The target is a DUF3859 domain-containing protein from the bacterium *Marivivens*; the sequence shown may be one domain of a longer chain.

Target sequence: MMKLAALTASLLFPSLALAEVSAEPEIVLGEVGLHCPYRTAGSVPAPNTAYGAVDEIDGEPAAISQTTVIPALLDMGFGVEYRLADGVSLPSAEVQLTHPPMGPNGITVQRWTTHPSSDDMGFTIYRFDFPEEVVTGKWTFELVADGKSLFKAEFDVIPAPPGVTFESLCMGGSLLS

The site combines two kinds of surface. One is polar: Glu20, Ser65, Gln66, Thr67 and Thr68, with Ser168 on a helix. The other is largely nonpolar: Val69, Pro71, Ile158, Pro159, Pro161 and Val164, with Leu169 on the same helix as Ser168. Gly172 adds a spot with no side chain, and Asp156 a negative charge.

The binder is a 63-residue miniprotein.

Starting binder sequence: MDKYIIFYKLENGKTKIIEVEVDKNDKLADYPIDFEDGEVVVVDKNGKILLELDVSPGAKLEL

Predicted structure:
């Protein structure tokens, strides 16, 4: 049986130009926003990160909300879905994550290698795995290859409003945009 | 442009987040949102609470 490409176009627009997100023509942006926990397929060493490793995402997680304003809650994730434009090839790129001082060493920058593709959407998502990571303020993802900034995404991590909890966001999580 | 982040808690306890960018010539109330019965907290990008109220279908956020 021939498999039809079942295109399920997400038909809701992101807000037209998110002032906090910019991308060069080599990048096709997908969802930018907040994530509930997703499955991982293990981890790889990443010596320039807070914990020396990054998880590899298993599958295609969907944002529960397309927003650049993130409630500061343990176990929540946020980030960028993207691919390379058709015909673009990069052997590797570096994600640079800038954030307020975290942990006992007060680190403000983390970096790791990624291997984007033009065939499949990739995901760059940071998850608050430990309480020391849950710092409010500006968090910025930047994708860099060959000295060129390919995208930049700015998030504001804010104190969670009253009544907003991990449970209220992630139990049965429908996505709206 | 003003950015509003709307934390919308349904009666079943589930929270949704709605981000609205409002033209400086408009009000948030001019942007229709299809509410069910629930509770809303509206914050700015820094987390300052701007509005907190119960909502029902047809409600408008007067900001």
């Amino acid at each position: 049986m021939m498999k039809l490409a079942a295109l399920t176009a997400s038909l809701l627009f992101p807000s037209l130009a998110l002032a906090e997100v910019s991308a060069e023509p080599e990048i096709v942006l997908g969802e930018v926003g907040l994530h509930c926990p997703y499955r991982t397929a293990g981890s790889v060493p990443a010596p320039n990160t807070a914990y020396g490793a990054v998880d590899e995402i298993d599958g295609e997680p969907a944002a529960i909300s397309q927003t650049t304003v993130i409630p500061a809650l343990l176990d929540m994730g946020f980030g960028v879905e993207y691919r390379l434009a058709d015909g673009v090839s990069l052997p590797s790129a570096e994600v640079q994550l800038t954030h307020p001082p975290m942990g006992p060493n007060g680190i403000t920058v983390q970096r790791w290698t990624t291997h984007p593709s033009s065939d499949d959407m990739g995901f760059t998502i940071y998850r608050f795995d430990f309480p020391e990571e849950v710092v409010t303020g500006k968090w910025t993802f930047e994708l860099v290859a060959d000295g060129k900034s390919l995208f930049k995404a700015e998030f504001d991590v804010i104190p969670a409003p009253p009544g907003v909890t991990f449970e209220s966001l992630c139990m049965g999580g429908s996505l709206l945009s | 442009m003003d950015k509003y982040i709307i934390f919308y808690k349904l009666e079943n306890g589930k929270t949704k987040i709605i981000e609205v960018e409002v033209d400086k010539n408009d009000k948030l109330a001019d942007y229709p949102i299809d509410f069910e019965d629930g509770e809303v907290v509206v914050v700015d990008k820094n987390g300052k609470i701007l509005l907190e109220l119960d909502v029902s279908p047809g409600a408008k956020l007067e900001l």

Its first two strands make most of the contacts. On strand 1, binder Lys3 forms a salt bridge with target Glu20 and a hydrogen bond with Thr68, Ile5 rests against Val69, and Phe7 sits among Pro71, Ile158, Pro161 and Val164. On strand 2, Thr15 hydrogen-bonds to Ser168 through both backbone and side chain and also contacts Leu169. The backbone of Ile17 hydrogen-bonds to Ser65 while its side chain meets Leu169. Glu19 hydrogen-bonds to Thr67, although it and Glu21 lie near the like-charged Glu20. Val41 and Ile49 add contacts with Pro161 and Pro162.

The structures, and the verdicts on whether each change helps or harms binding, come from computation, not from experiment.

## Design 1: Lys45→Arg

Lys45 lies in a binder loop, where it makes only slight contact with target Val69, Asp156 and Ile158. The mutation keeps the positive charge and changes the group that carries it.

Predicted binding is essentially unchanged, and the starting design remains the best design so far. The modelled pose shifts, and Arg45 grazes Ile158 and Pro159. Arginine and lysine are both long and positively charged, which probably explains the small effect.

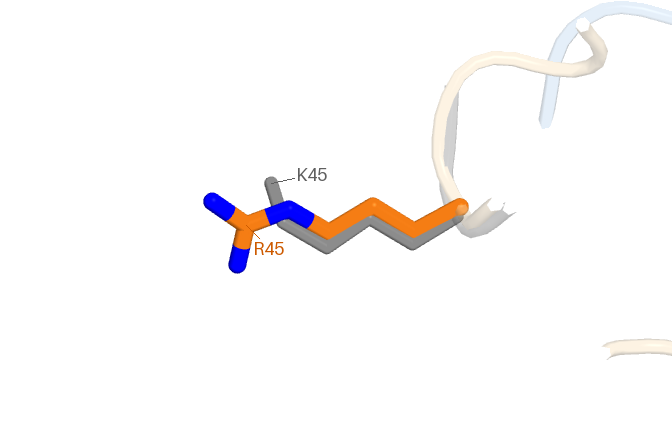
Close-up of Lys45→Arg, with the old side chain in gray and the new one in orange; no target residue (blue in these views) is close enough to be drawn. The close-ups each come from a single predicted structure, whose polar contacts are dashed; a bond that most other predictions lack is treated as absent in the text.

## Design 2: Thr15→Phe

Thr15, on strand 2, hydrogen-bonds to target Ser168 through backbone and side chain, and touches Leu169. Phenylalanine brings a large aromatic ring in place of a small hydroxyl-bearing side chain.

The variant comes out behind in the prediction and is not carried forward. In a shifted pose, Phe15 gains contacts with Ser65, Leu169 and Leu175, but both hydrogen bonds to Ser168 are gone. The likely reason is that the added nonpolar contact does not make up for the lost polar ones.

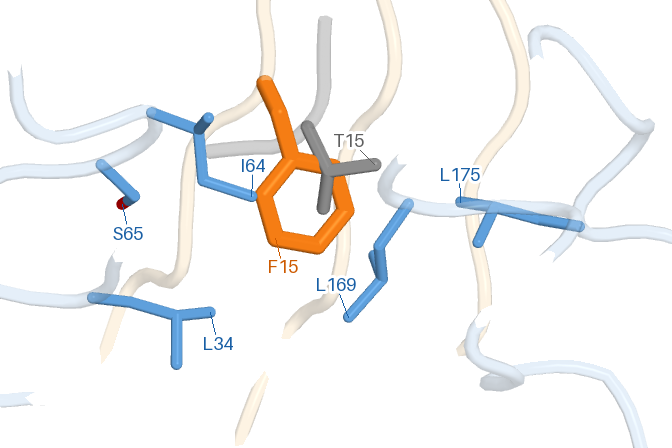
Close-up of Thr15→Phe, with target residues Leu34, Ile64, Ser65, Leu169 and Leu175.

## Design 3: Ile5→Met

Ile5 sits on strand 1 against target Val69. Methionine is also nonpolar, but its side chain is longer, unbranched and more flexible.

The mutation is predicted to be severely damaging, so the starting design stays in place. The model no longer places the binder with confidence, and no new contacts can be read from it. Since both residues are nonpolar, polarity does not account for the result; a mismatch of shape is possible, but the contacts do not show one.

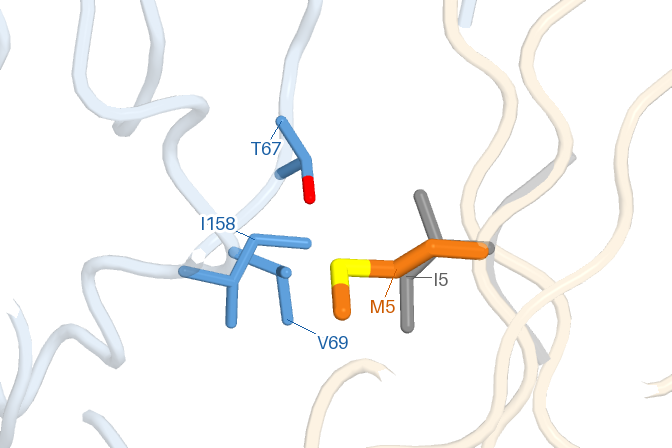
Close-up of Ile5→Met overlaid on the earlier pose, with target residues Thr67, Val69 and Ile158.

## Design 4: Phe7→Leu/Val43→Thr/Gly47→Tyr

Phe7 occupies the nonpolar patch formed by target Pro71, Ile158, Pro161 and Val164. Val43, on strand 3, lightly touches Ile158 and Pro161, and Gly47, in a loop, just reaches Ile158. The mutations shorten the first side chain, make the second more polar and add a bulky ring at the third.

Predicted affinity decreases sharply, and the combination is dropped. The binder's placement becomes uncertain, leaving no reliable contacts to compare. All three positions face the same nonpolar region, so a disturbance there is plausible, but the harm cannot be assigned to any one mutation.

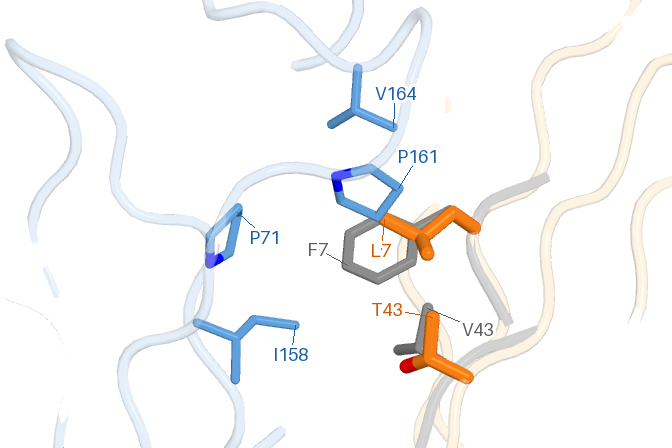
Close-up of Phe7→Leu and Val43→Thr overlaid on the earlier pose, with target residues Pro71, Ile158, Pro161 and Val164.

## Design 5: Lys14→Asn/Ile17→Thr/Asn46→Asp

Lys14, on strand 2, lightly touches target Ser168 and Gly172. Ile17 pairs its backbone with Ser65 and rests its side chain on Leu169. Asn46, in a loop, brushes Ile158 and Pro159.

The predicted effect is strongly negative, and the best design so far is still the starting one. The pose shifts: Asn14 has no steady contact, Thr17 meets Thr67 but loses both Ser65 and Leu169, and Asp46 keeps only a slight touch on Pro159. The more polar residue at 17 may contribute, though the three changes are not separated.

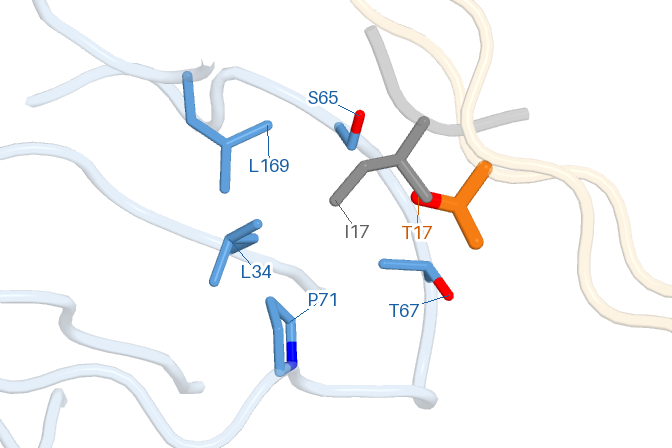
Close-up of Ile17→Thr, with target residues Leu34, Ser65, Thr67, Pro71 and Leu169.

## Design 6: Lys14→Ser

Position 14 is now changed alone. Lys14 makes only light contact with target Ser168 and Gly172, and serine replaces its long, charged side chain with a small, neutral one.

Predicted affinity increases, and this becomes the best design so far. Ser14 settles against Gly172 in a slightly different pose, and elsewhere Lys45 gains a salt bridge with Asp156. A small side chain probably suits the surface beside a glycine better than a long one.

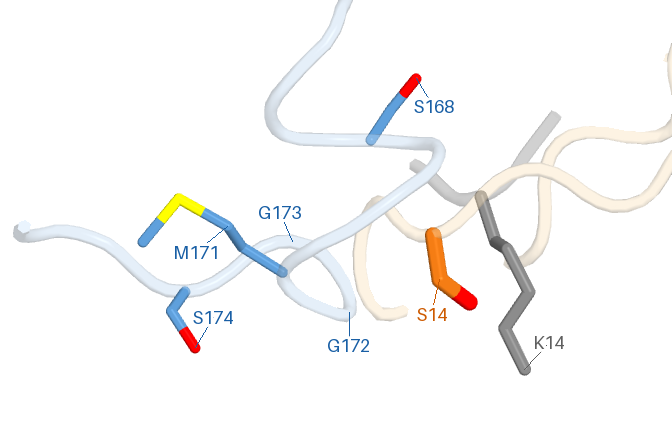
Close-up of Lys14→Ser, with target residues Ser168, Met171, Gly172, Gly173 and Ser174.

## Design 7: Ile17→Ser/Asp26→Trp/Tyr31→Leu

In the design carrying Ser14, Ile17 keeps its backbone hydrogen bond to target Ser65 and contacts both Ser65 and Leu169. Asp26 and Tyr31 are loop residues without steady target contacts.

This combination falls far behind in the prediction, and the Ser14 design is retained. No trustworthy placement remains from which to read contacts. Replacing a nonpolar side chain with a small polar one at 17 is a plausible cause, but the loop mutations could also matter.

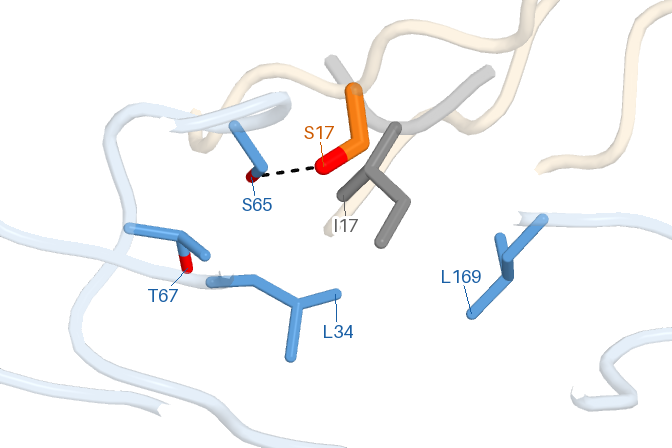
Close-up of Ile17→Ser, with target residues Leu34, Ser65, Thr67 and Leu169.

## Design 8: Lys3→Gln/Phe7→Thr/Ser14→Glu

Lys3 holds target Glu20 by a salt bridge and Thr68 by a hydrogen bond. Phe7 fills the patch of Pro71, Ile158, Pro161 and Val164, and Ser14 rests on Gly172. The mutations remove a positive charge, an aromatic ring and a small neutral residue, respectively.

Predicted binding is greatly reduced, and the Ser14 design stands. The modelled interface cannot be placed confidently. Losing the charge opposite Glu20 and the ring in the nonpolar patch would both be expected to hurt, but the design does not show how much each contributes.

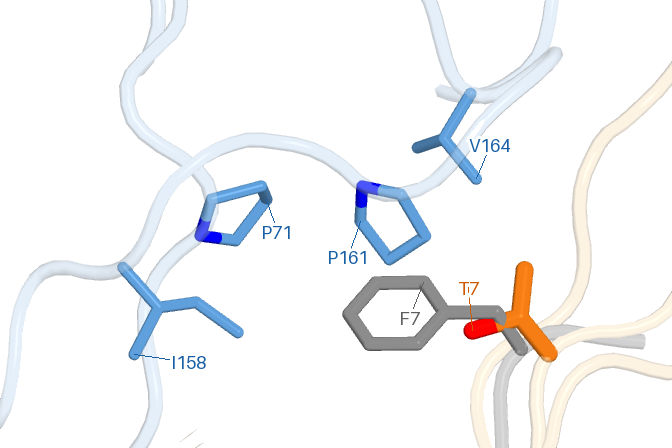
Close-up of Phe7→Thr overlaid on the earlier pose, with target residues Pro71, Ile158, Pro161 and Val164.

## Design 9: Lys9→Tyr

Lys9, near the end of strand 1, only grazes target Gly163. Tyrosine offers an aromatic ring and a hydroxyl group.

The mutation is predicted to be highly damaging and is not kept. Yet Tyr9 gains a hydrogen bond to Ser168 and contacts with Ser168, Leu169 and Leu175. The pose shifts, Ile17 loses its side-chain contact with Ser65, and Lys45 loses its salt bridge with Asp156. The bulky ring may disturb the arrangement of the interface, but the contacts alone do not explain so large a drop.

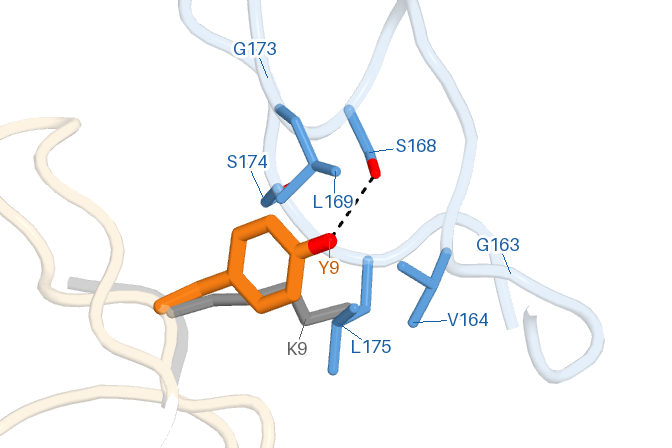
Close-up of Lys9→Tyr, with target residues Gly163, Val164, Ser168, Leu169, Gly173, Ser174 and Leu175.

## Design 10: Phe7→His/Ile17→Val/Glu52→Arg

Phe7 and Ile17 contact the target as before: Phe7 at Pro71, Ile158, Pro161 and Val164, Ile17 at Ser65 and Leu169. Glu52, on strand 4, lightly touches Pro162. Histidine is a more polar ring, valine a shorter nonpolar residue, and arginine reverses the charge at 52.

The combination comes out far behind in the prediction, leaving the Ser14 design as the reference. Its pose is too uncertain to yield contacts. Histidine's polarity fits poorly with a nonpolar patch, which may be part of the reason, but no single mutation is isolated.

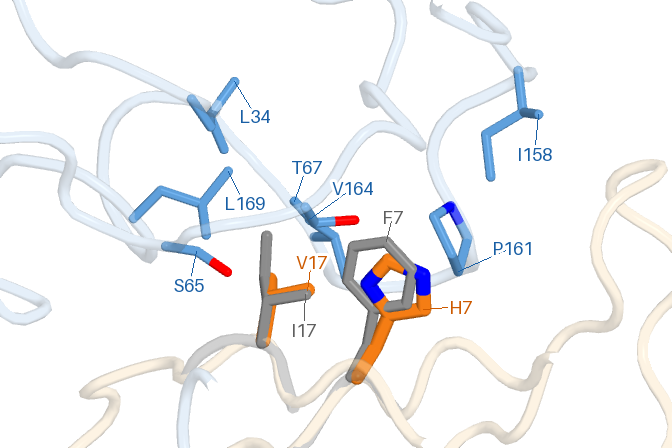
Close-up of Phe7→His and Ile17→Val overlaid on the earlier pose, with target residues Leu34, Ser65, Thr67, Ile158, Pro161, Val164 and Leu169.

## Design 11: Ile5→Leu/Pro32→Leu/Glu52→Asn

Ile5 rests on target Val69, Pro32 sits in a loop without steady target contact, and Glu52 lightly touches Pro162. At position 5 the side chain stays nonpolar but branches at a different point.

Predicted affinity falls by a large margin, and the design is set aside. Again there is no dependable pose to examine. Leucine's different shape may matter at 5, but the changes at 32 and 52 leave the cause open.

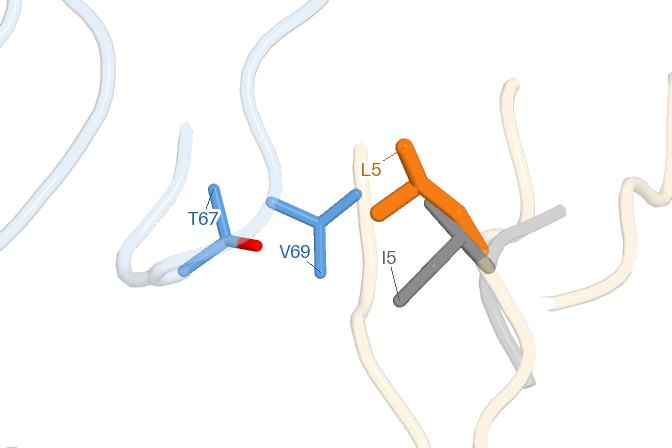
Close-up of Ile5→Leu, with target residues Thr67 and Val69.

## Design 12: Ile17→Leu/Glu21→Asp/Ile49→Leu

Ile17 bonds to target Ser65 through its backbone and contacts Ser65 and Leu169. Glu21 lies near the like-charged Glu20, and Ile49 touches Pro162. All three mutations are conservative in charge or polarity.

The combination comes out ahead in the prediction and replaces the Ser14 design as the best design so far. Leu17 keeps the backbone hydrogen bond and now contacts Ser65, Thr67 and Pro71. Asp21 no longer sits close to Glu20, and Leu49 has no steady contact. Other contacts disappear: Lys3 with Thr68, Phe7 with Ile158, and Lys45 with Asp156. The new contacts of Leu17 and the easing of like charges may help, but the gain belongs to the combination.

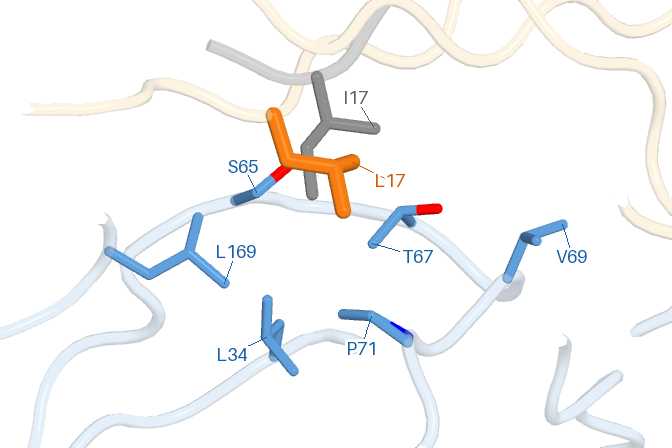
Close-up of Ile17→Leu, with target residues Leu34, Ser65, Thr67, Val69, Pro71 and Leu169.

## Design 13: Leu17→Ala/Asp44→His/Asn46→Gln

Leu17 contacts target Ser65, Thr67 and Pro71 in addition to its backbone hydrogen bond. Asp44 lightly touches Ile158, and Asn46 brushes Ile158 and Pro159.

Predicted binding is heavily reduced, so Leu17 and its companions are retained. The binder has no confident position in the model. Alanine is too small to replace most of leucine's nonpolar contact, a likely contributor, though the other two mutations cannot be excluded.

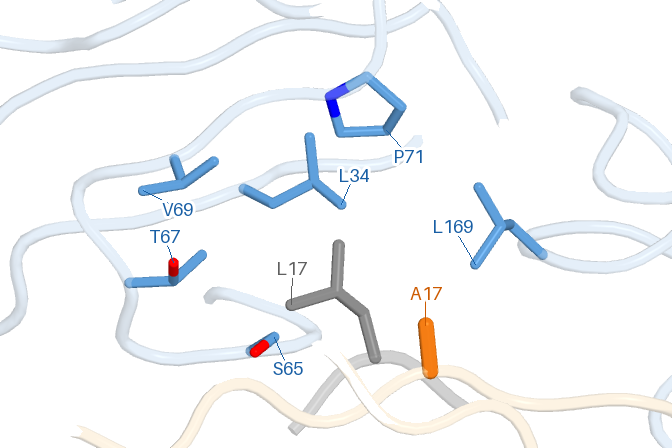
Close-up of Leu17→Ala overlaid on the earlier pose, with target residues Leu34, Ser65, Thr67, Val69, Pro71 and Leu169.

## Design 14: Lys24→Arg

Lys24 is a loop residue with no steady contact with the target. Arginine preserves its positive charge.

The mutation is predicted to be tolerated, with no meaningful change, and the best design so far is unaltered. Arg24 also lacks steady contact, which fits the neutral result.

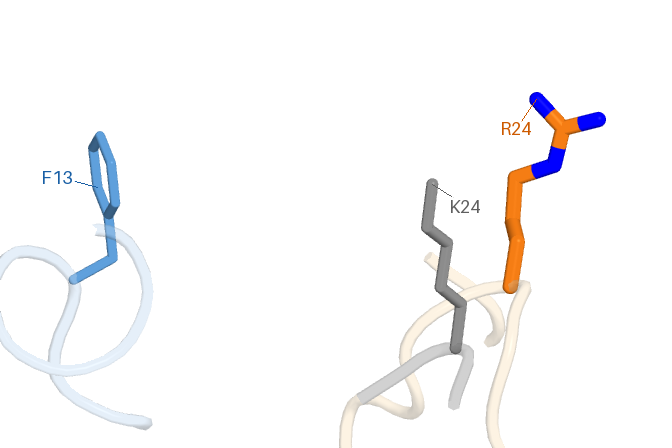
Close-up of Lys24→Arg, with target residue Phe13.

## Design 15: Lys45→Glu

Lys45 again makes only slight contact with target Val69, Asp156 and Ile158. Glutamate reverses its charge near the negative Asp156.

Predicted binding stays about the same, so there is no new best design. Glu45 brushes the same three residues. Contacts this light probably contribute little, even when the charge is unfavorable.

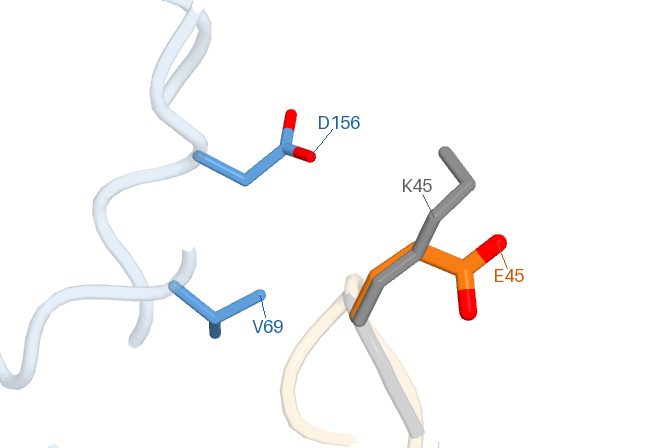
Close-up of Lys45→Glu, with target residues Val69 and Asp156.

## Design 16: Ser14→Asp

Ser14 rests against target Gly172. Aspartate is somewhat larger and carries a negative charge.

The predicted effect is negative, and Ser14 stays. The pose shifts, and Asp14 makes only light contact with Ser168, Gly172 and Gly173. A small, uncharged side chain seems to suit this spot better.

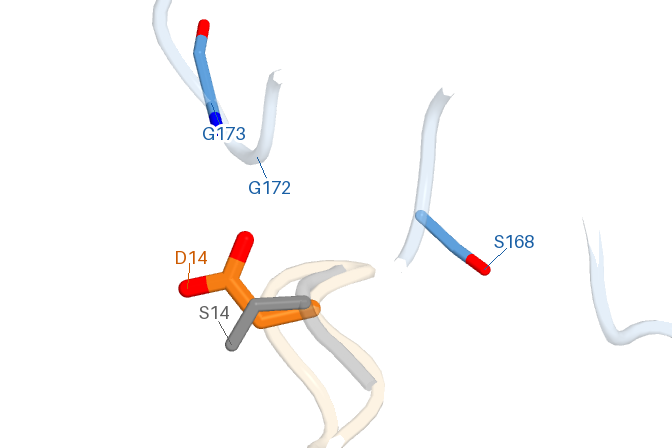
Close-up of Ser14→Asp, with target residues Ser168, Gly172 and Gly173.

## Design 17: Phe7→Asp

In the best design so far, Phe7 contacts target Pro71, Pro161 and Val164. Aspartate replaces its ring with a short, charged group.

The mutation is predicted to be profoundly damaging, and Phe7 is kept. The model loses its confident placement. A negative charge is a poor match for this nonpolar patch, the probable reason for the loss.

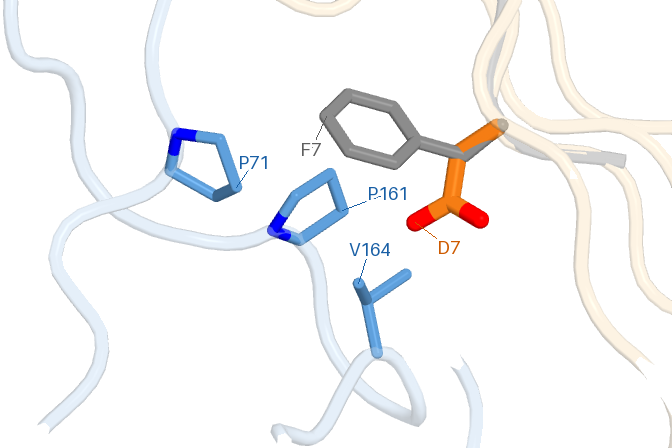
Close-up of Phe7→Asp overlaid on the earlier pose, with target residues Pro71, Pro161 and Val164.

## The best design overall

The best design overall is the one reached with Ile17→Leu/Glu21→Asp/Ile49→Leu, which also carries Lys14→Ser. It is predicted to bind far better than the starting design, and its modelled interface is confident.

Final binder sequence: MDKYIIFYKLENGSTKLIEVDVDKNDKLADYPIDFEDGEVVVVDKNGKLLLELDVSPGAKLEL

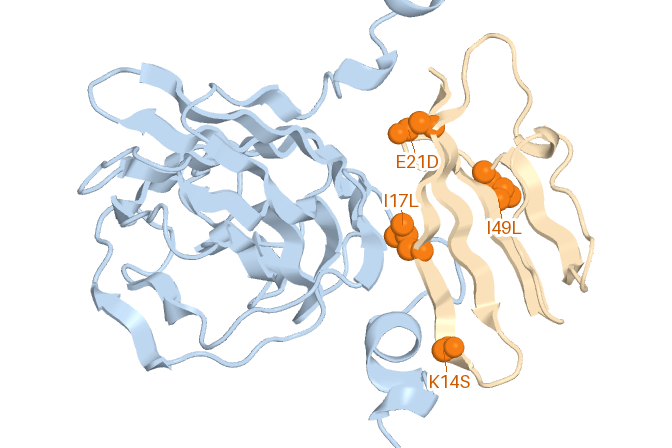
The whole final complex, with the target in pale blue, the binder in pale orange, and the side chains that differ from the start shown as orange spheres.

## What this target wants from a binder

The predictions favor a nonpolar core framed by specific polar contacts. Position 7 calls for a large aromatic side chain against target Pro71, Pro161 and Val164: aspartate alone is severely damaging, and leucine, threonine and histidine each appear in combinations that fail. Position 5 favors isoleucine against Val69. Methionine alone fails there, and leucine fails in company, so being nonpolar is not enough.

At position 17, isoleucine and leucine both support confident interfaces, with leucine part of the better combination. Threonine, serine, valine and alanine all occur in much poorer combinations, which suggests a need for a sizeable nonpolar side chain without proving it. Position 14 favors small, neutral serine beside Gly172 over lysine or aspartate.

Polar partners matter too. Thr15 is preferred to phenylalanine and keeps its hydrogen bonds to Ser168. Lys3 offers a positive charge to Glu20, and Glu19 hydrogen-bonds to Thr67 and the backbone of Thr68; these roles are reasonable to preserve, although neither residue is tested alone.

Positions 24 and 45 are more permissive, with little change predicted for the single mutations tried there. What to avoid is charge in the nonpolar patch, bulk at position 15, and a tyrosine at position 9, where extra local contacts accompany a much worse prediction. A new contact is worth having only if the rest of the interface holds.